# Supplementary Note: Residue Swaps in a Minibinder Modelled against Maribacter TerB

The target is tellurite resistance protein TerB from Maribacter, possibly a single domain of it.

Target sequence: MENSKDSLNHHLGILFYAVAMADKKVHEKEHEMLKKKLSEALTQQGENPEDLTRNDALTIEGVFTRMQKINAESSTCFKQFCDYFDKNPSRFTPRLRKWVWNIAQAIASSSAQKNKSELILLGKLRLLFETQSHPESDNG

Starting binder sequence: SKIVKILIALFKDIKEDVTDKMFEMKKNGEGDGEDYQELIDELVEQLEEVVEELGKEYGASDEEYRELKREVKIIKRSLEKLKKKLEKEQ

Folding the sequences together gives this model.
């Protein structure tokens, strides 16, 4: 069996990096916000919809750091996440989507001032999550 | 449209963040009307660019563009009204 939890953790790291890198520079506060949100899930001070372990959180943060080290393009990373989401829609329950959204928004809001690139990416993410929620509409 | 409603909700959340920042500046005695206006102008410019980029990407109609641009104008006027209120309390 492949490690589907590792695949999810990998793509979450990619997504959160894409948000932080949207204006072509990852700010320290954005990386710290990711760490804070993962810690909140691990210590039950926030939701933990996937029962994340410490190793899961280290994977997510490690992917974020790796993408930063290679200076990966935000748009490329976001497309990778969208491709993963499109291939695995049942993996993203409403609880997981809400948790992911809250972290992405927190990362974007951790900057002293929001910028258009982060706002555009948040808009795309919100549209992805909310327009993919009607699989039954074509039976109508 | 669903896209317009989703983006308007996002814009309102972002406006709320700027509102909070303006109140914090007043409370700390850290700004004047020119500083408030700079925040407003920068937000408006950014939202106008978001409208153009997401409108092009998702194929927004002329009417959908007008609705989004109208919301940006509403946000601008609301924040400028707040600025004037904060200036009078000096």
């Amino acid at each position: 069996m492949e490690n589907s939890k590792d695949s999810l953790n990998h793509h979450l790291g990619i997504l959160f990096y894409a948000v932080a890198m949207a204006d072509k520079k990852v700010h320290e506060k954005e990386h710290e916000m990711l760490k804070k949100k993962l810690s909140e899930a691990l210590t039950q001070q926030g939701e933990n919809p996937e029962d994340l372990t410490r190793n899961d959180a280290l994977t997510i943060e490690g992917v974020f750091t790796r993408m930063q080290k290679i200076n990966a393009e935000s748009s490329t990373c976001f497309k990778q996440f969208c491709d993963y989401f499109d291939k695995n829609p049942s993996r993203f329950t409403p609880r997981l989507r809400k948790w992911v959204w809250n972290i992405a928004q927190a990362i974007a809001s951790s900057s002293a001032q929001k910028n258009k690139s982060e706002l555009i990416l948040l808009g795309k993410l919100r549209l992805l999550f909310e327009t993919q929620s009607h699989p039954e509409s074509d039976n109508g | 449209s669903k896209i317009v409603k989703i983006l308007i909700a996002l814009f309102k959340d972002i406006k709320e963040d700027v509102t909070d920042k303006m109140f914090e500046m007043k409370k700390n005695g850290e700004g004047d009307g020119e500083d408030y206006q700079e925040l407003i102008d920068e937000l408006v410019e950014q939202l106008e660019e978001v409208v153009e980029e997401l409108g092009k990407e998702y194929g927004a109609s002329d009417e959908e563009y007008r609705e989004l641009k109208r919301e940006v104008k509403i946000i601008k006027r609301s924040l400028e009204k707040l600025k004037k209120k904060l200036e009078k309390e000096q």

The structures are models, and every statement about binding rests on a computed score of the predicted interface, not on a measurement.

## Helix 2 beside Lys124 and Lys116

The first design carries one swap, E57R, on binder helix 2. In the starting design, which serves as the first running best, Glu57 forms a salt bridge with the target's Lys124. The arginine version is much less likely to bind, by the model, so the start remains the running best. The prediction settles on no trustworthy placement for this binder, and new contacts cannot be read from it. The likely reason is charge: arginine is positive, as Lys124 is, so an attraction would become a repulsion.

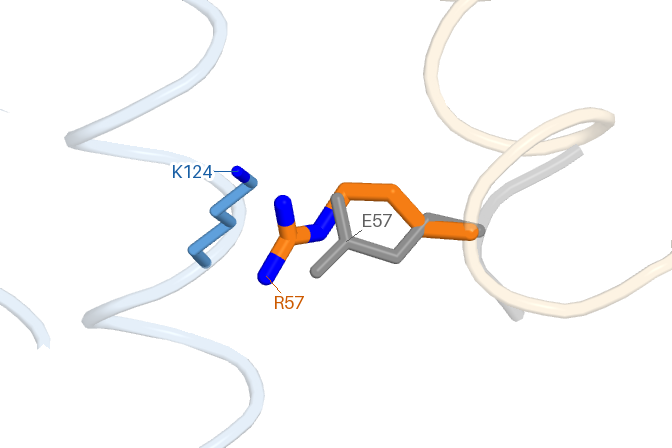
E57R, with the variant laid onto the earlier design's pose: old side chain in gray, new one in orange, and the target's Lys124 in blue. These views use one predicted model apiece and draw its polar contacts as dashes; some don't hold up in repeat predictions, and the text doesn't count them.

The next design has the swap E49H, also on helix 2. Glu49 lies against the target's Lys116 and forms a salt bridge with it. This swap is predicted to be neutral, and the running best does not change. His49 still rests against Lys116, but the salt bridge is gone. The retained contact may be enough here, which would make the charge pairing at this position dispensable.

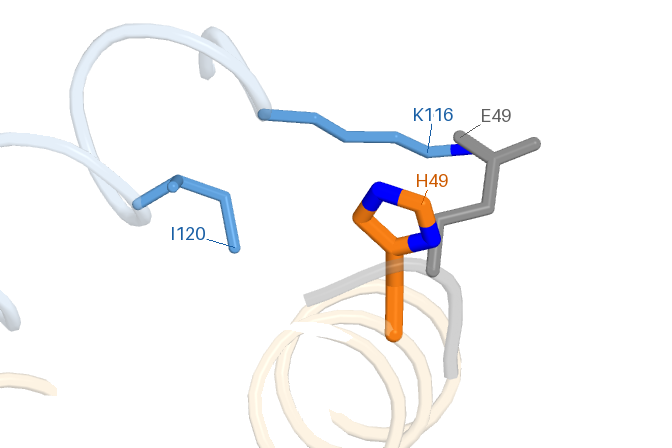
E49H, drawn with the target's Lys116 and Ile120.

## Helix 1 near Ser109, and helix 2 near Lys114

On helix 1, D17Y replaces a small acid with a large aromatic residue. In the running best, Asp17 makes only glancing contact with the target's Ser109. Computed binding stays about level, so the swap is not carried forward. Tyr17 does make more of the site: it lies against Ser109, and its side chain hydrogen-bonds to that residue's backbone. Why these added contacts bring no predicted gain is not clear from the model.

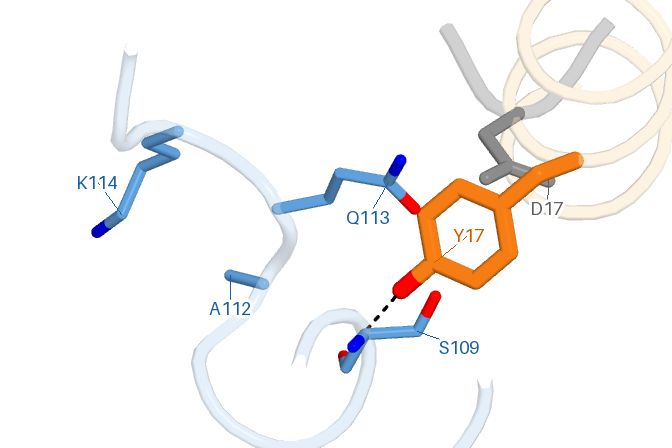
D17Y, drawn with the target's Ser109, Ala112, Gln113 and Lys114.

The swap Q46N shortens a side chain on helix 2 while keeping its amide group. Gln46 hydrogen-bonds to the backbone of the target's Lys114 and sits against Lys114 and Asn115. Computed binding goes up clearly, and the asparagine version becomes the running best. Asn46 keeps the hydrogen bond to the Lys114 backbone, but now lies against Lys116 and Leu119. A plausible reading is that the shorter amide keeps its polar partner while fitting closer to these two residues.

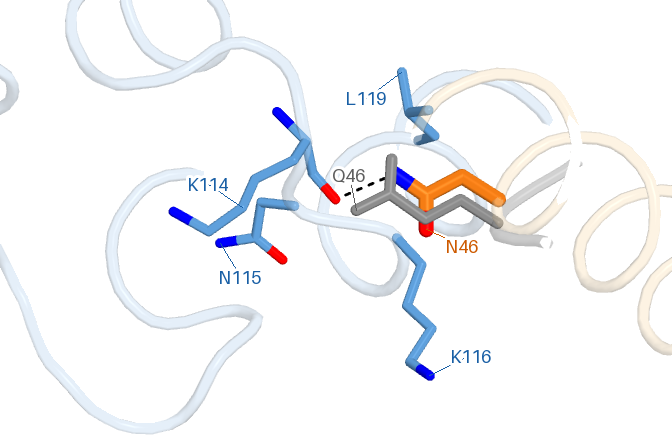
Q46N, drawn with the target's Lys114, Asn115, Lys116 and Leu119.

## Around Leu127 and Arg126

Two swaps arrive together in the next design: I6L on helix 1 and Y58I on helix 2. Ile6 touches the target's Arg126, Leu127 and Glu130, while Tyr58 covers Leu127. The pair is predicted to be strongly deleterious, and the running best stays in place. Leu6 keeps only its contact with Glu130. Ile58 still reaches Leu127, but the binder's Ile3, itself unchanged, loses its hold there. Thinner cover over Leu127 probably contributes, though the design cannot show which swap does the harm.

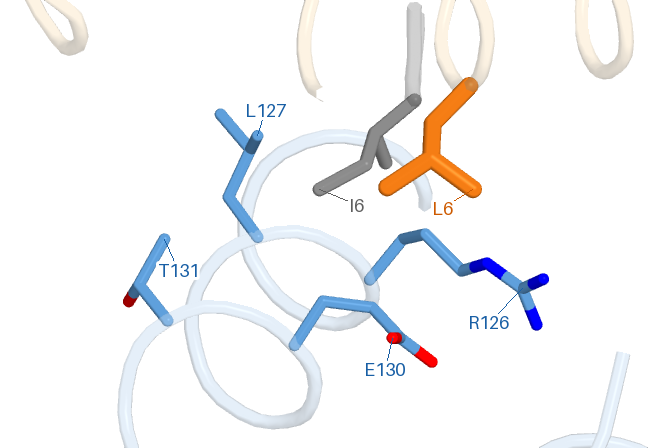
I6L, drawn with the target's Arg126, Leu127, Glu130 and Thr131.

At position 13 on helix 1, D13E exchanges one acid for another that is one carbon longer. Asp13 forms a salt bridge with the target's Arg126. The glutamate version is expected to be a stronger binder, by a plain margin, and it becomes the running best. Glu13 makes the same salt bridge, so the list of contacts does not explain the gain. The extra length may let the acid meet Arg126 more comfortably, but that is only an inference.

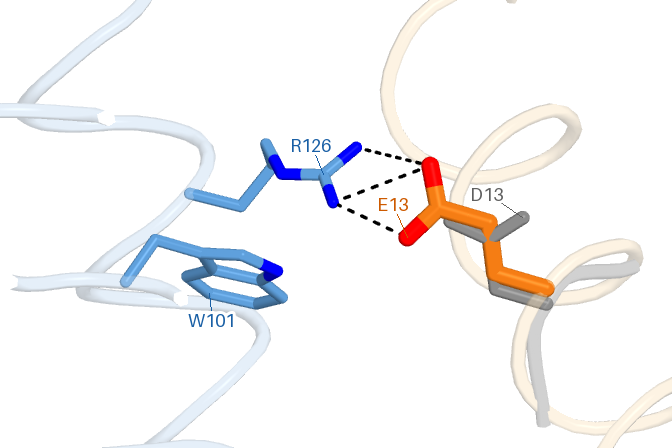
D13E, drawn with the target's Trp101 and Arg126.

## Helix 2 at Gly123, and the distant helix 3

L54W places a much larger side chain on helix 2. In the running best, Leu54 nestles against the target's Gly123 and Lys124. Computed binding goes down sharply, and the leucine stays. Trp54 still touches Gly123 but no longer Lys124, and the neighbouring Val50 of the binder loses its contact with the target's Ile120. The likely reason is size: the bulky ring system seems to crowd a place that a leucine fills well.

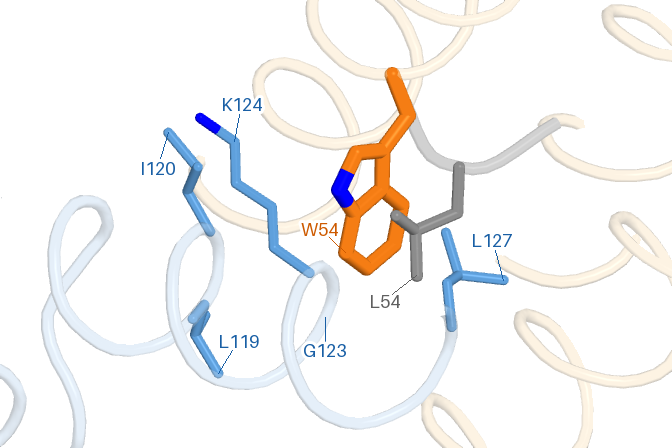
L54W, drawn with the target's Leu119, Ile120, Gly123, Lys124 and Leu127.

The following design pairs S78D with E87V, both on helix 3 of the binder. Neither Ser78 nor Glu87 has a steady contact with the target. Together the swaps are predicted to be neutral, and the running best is kept. Asp78 and Val87 have no steady contact either. With both positions away from the interface, a change in charge or polarity there has little to act on.

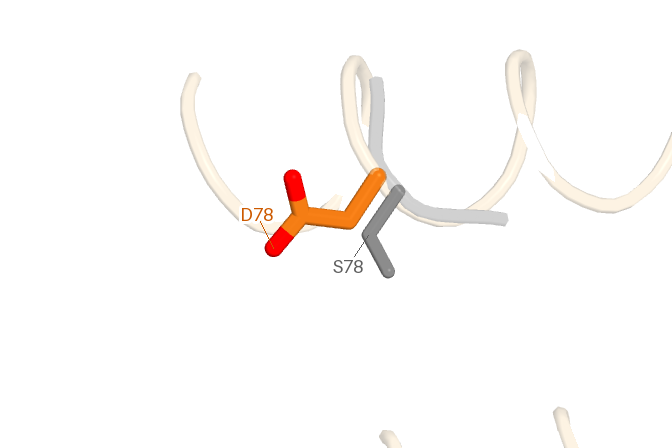
S78D, at a position with no target residue close enough to be drawn.

## Helix 1 from Leu127 to Trp101

I3W enlarges a hydrophobic residue near the start of helix 1. Ile3 rests on the target's Leu127. By the model, the tryptophan version is about as likely to bind as the running best, which therefore stands. Trp3 also rests on Leu127. Around it, the binder's Leu10 gains contact with the target's Arg126, while its Leu7 loses contact with Leu127. The hydrophobic role is preserved, and the small gain and loss nearby may roughly offset each other.

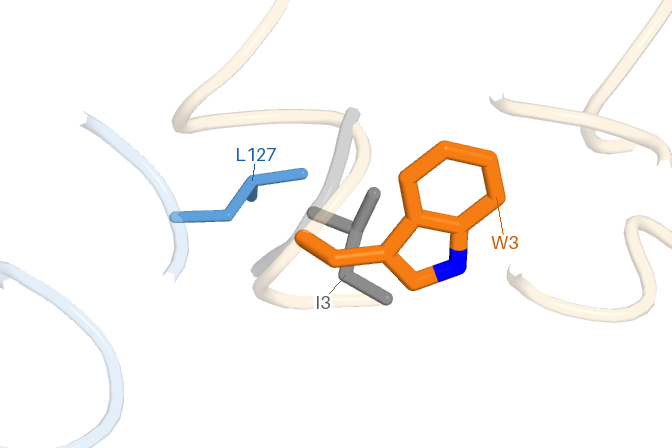
I3W, drawn with the target's Leu127.

Another double swap joins L10Y on helix 1 to E53V on helix 2. Leu10 lies against the target's Trp101, and Glu53 against its Ile120. The pair is predicted to be beneficial, plainly so, and both swaps are carried into the new running best. Tyr10 now touches Trp101, Leu119, Leu122 and Gly123, and its side chain hydrogen-bonds to the backbone of Leu119 and Gly123. Val53 stays against Ile120. An aromatic ring with a hydroxyl can offer both kinds of contact, which may favor tyrosine, but the gain belongs to the pair as tested.

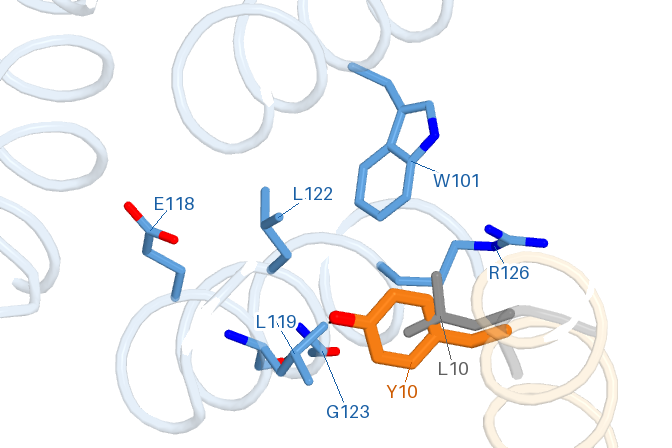
L10Y, drawn with the target's Trp101, Glu118, Leu119, Leu122, Gly123 and Arg126.

## Charge at the centre of the interface

N46E and L54K come together on helix 2. Asn46 lies against the target's Lys116 and Leu119, and Leu54 against its Gly123 and Lys124. This design is expected to be a far weaker binder, leaving the running best as it was. The model offers no reliable pose, so neither new side chain can be assigned contacts. A lysine at position 54 would bring a positive charge close to Lys124, a likely source of trouble. The share owed to Glu46 remains unknown.

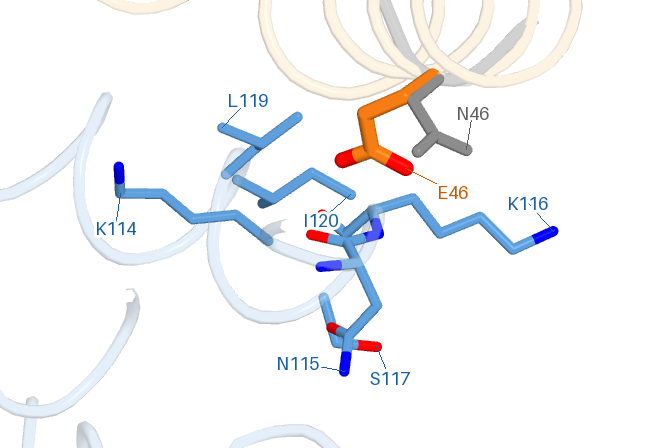
N46E, with the variant laid onto the earlier design's pose, drawn with the target's Lys114, Asn115, Lys116, Ser117, Leu119 and Ile120.

The next pair, Y10E and Y58R, puts charged residues in place of two tyrosines. Tyr10 has the broad set of contacts described above, and Tyr58 covers the target's Leu127. Computed binding falls steeply, and both tyrosines remain. The binder shifts on the target. Glu10 hydrogen-bonds to Gln105, pairs with Lys114 and touches Leu119, whereas Arg58 finds no steady partner. The binder's Glu13 and Glu49 gain salt bridges with Lys114 and Lys116, and Val50 gains contact with Lys116, but Ile6 and Leu7 both let go of Leu127. The new charge pairs probably do not repay the lost hydrophobic and aromatic cover; the two swaps cannot be separated.

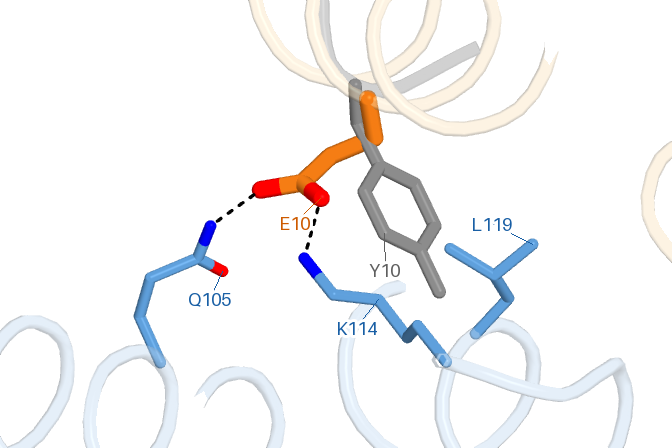
Y10E, with the old binder laid onto the new pose, drawn with the target's Gln105, Lys114 and Leu119.

## Outlying and flanking positions

E42D trims an acid by one carbon on helix 2. In the running best, Glu42 only grazes the target's Gln113. The swap is predicted to be neutral and is not carried forward. Asp42 has no steady contact, which fits its shorter reach, and so slight a touch appears to matter little.

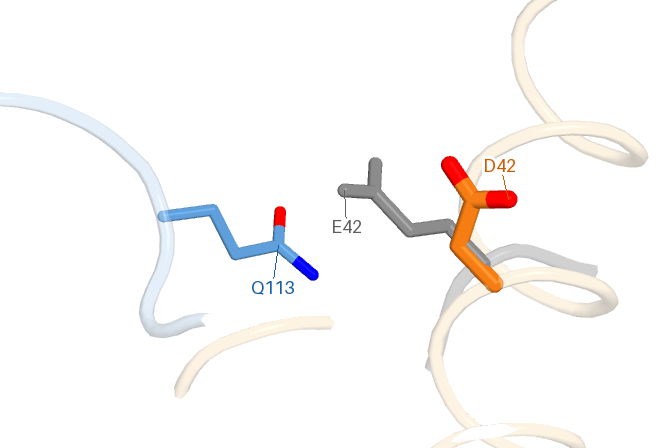
E42D, drawn with the target's Gln113.

E49V and L54I change two helix 2 positions at once. In the current running best, Glu49 rests on the target's Lys116 without a salt bridge, and Leu54 lies against Gly123 and Lys124. Computed binding is essentially unchanged, so the running best holds. Val49 still rests on Lys116. Ile54 keeps both of leucine's contacts and adds Ile120. Similar size and hydrophobic character may explain why isoleucine is tolerated at position 54.

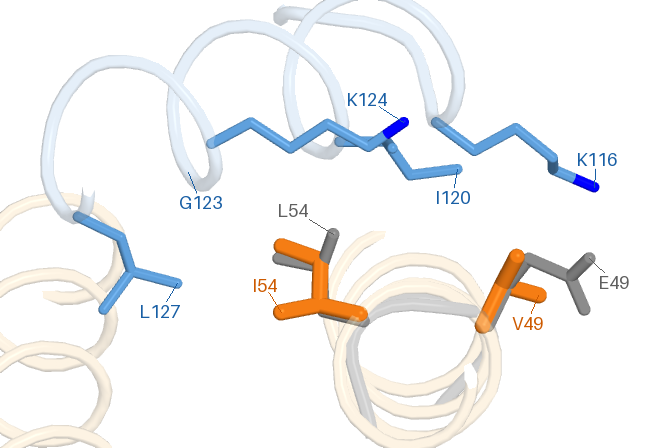
L54I and E49V, drawn with the target's Lys116, Ile120, Gly123, Lys124 and Leu127.

K2R on helix 1 is combined with V53E on helix 2, which returns position 53 to its starting residue. Lys2 touches the target's Thr131, and Val53 its Ile120. The model rates this design no better and no worse than the running best, which is retained. The side chain of Arg2 hydrogen-bonds to the backbone of Glu130, and Glu53 still lies against Ile120, though the binder's Tyr58 loses Leu127. The kept charge at position 2 and kept contact at position 53 may account for the small effect.

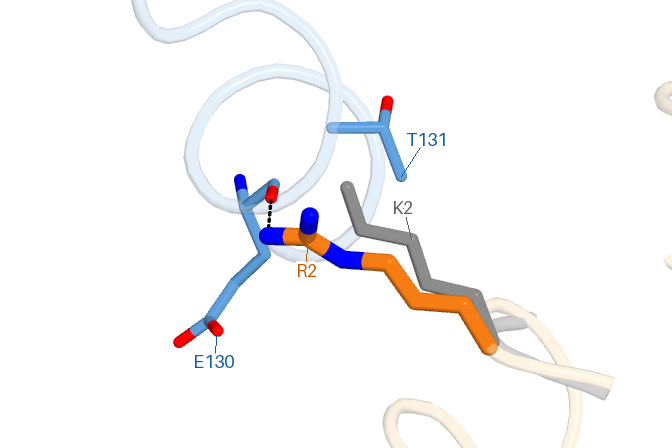
K2R, drawn with the target's Glu130 and Thr131.

D62A removes a charge from helix 3. Asp62 has no steady contact with the target. The swap is predicted to be neutral, and the running best is unchanged. Ala62 has no steady contact either, so the interface has little reason to respond.

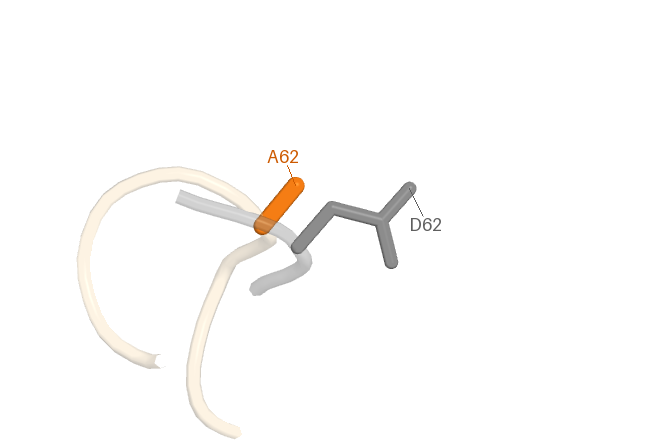
D62A, at a position with no target residue close enough to be drawn.

## The overall best design

The overall best design is the starting binder with Q46N, D13E, L10Y and E53V. It is expected to be a far stronger binder than the start, and its modelled interface is a confident one.

Final binder sequence: SKIVKILIAYFKEIKEDVTDKMFEMKKNGEGDGEDYQELIDELVENLEEVVEVLGKEYGASDEEYRELKREVKIIKRSLEKLKKKLEKEQ

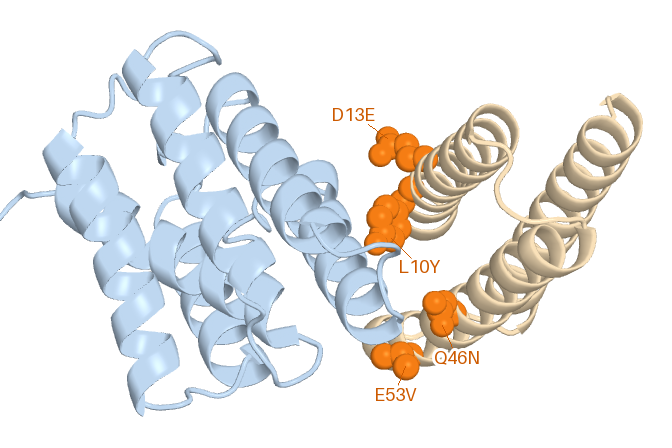
The whole final complex, with the target in pale blue, the binder in pale orange, and the side chains that differ from the start as orange spheres.

## What this target wants from a binder

The predictions favor two binder helices that combine hydrophobic cover with well-placed acids. Around the target's Leu127, they favor keeping Ile6 and Tyr58, although each was changed only alongside another residue. Position 3 accepts isoleucine or tryptophan. Leu7, Ile14 and Val50 also make hydrophobic contacts, but were never varied.

At position 10, tyrosine is favored for its reach across Trp101, Leu119, Leu122 and Gly123, with some doubt because it arrived with E53V. Valine and glutamate both seem acceptable at position 53. Position 54 calls for a medium-sized hydrophobic residue: leucine or isoleucine suits it, while tryptophan appears too large and lysine fails in a paired swap.

The target's positive residues favor acids opposite them. Glutamate is preferred to aspartate at position 13, facing Arg126, and an acid at position 57 suits Lys124 where arginine does not. At position 46, a short amide is favored over a longer one. Position 49 is more forgiving, since glutamate, histidine and valine fare alike beside Lys116.

The predictions advise against placing positive charge near Lys124, oversized side chains at position 54, and charge in place of the tyrosines at positions 10 and 58, though that last warning rests on a joint change. The helix 3 positions sampled here, away from the target, offer little leverage.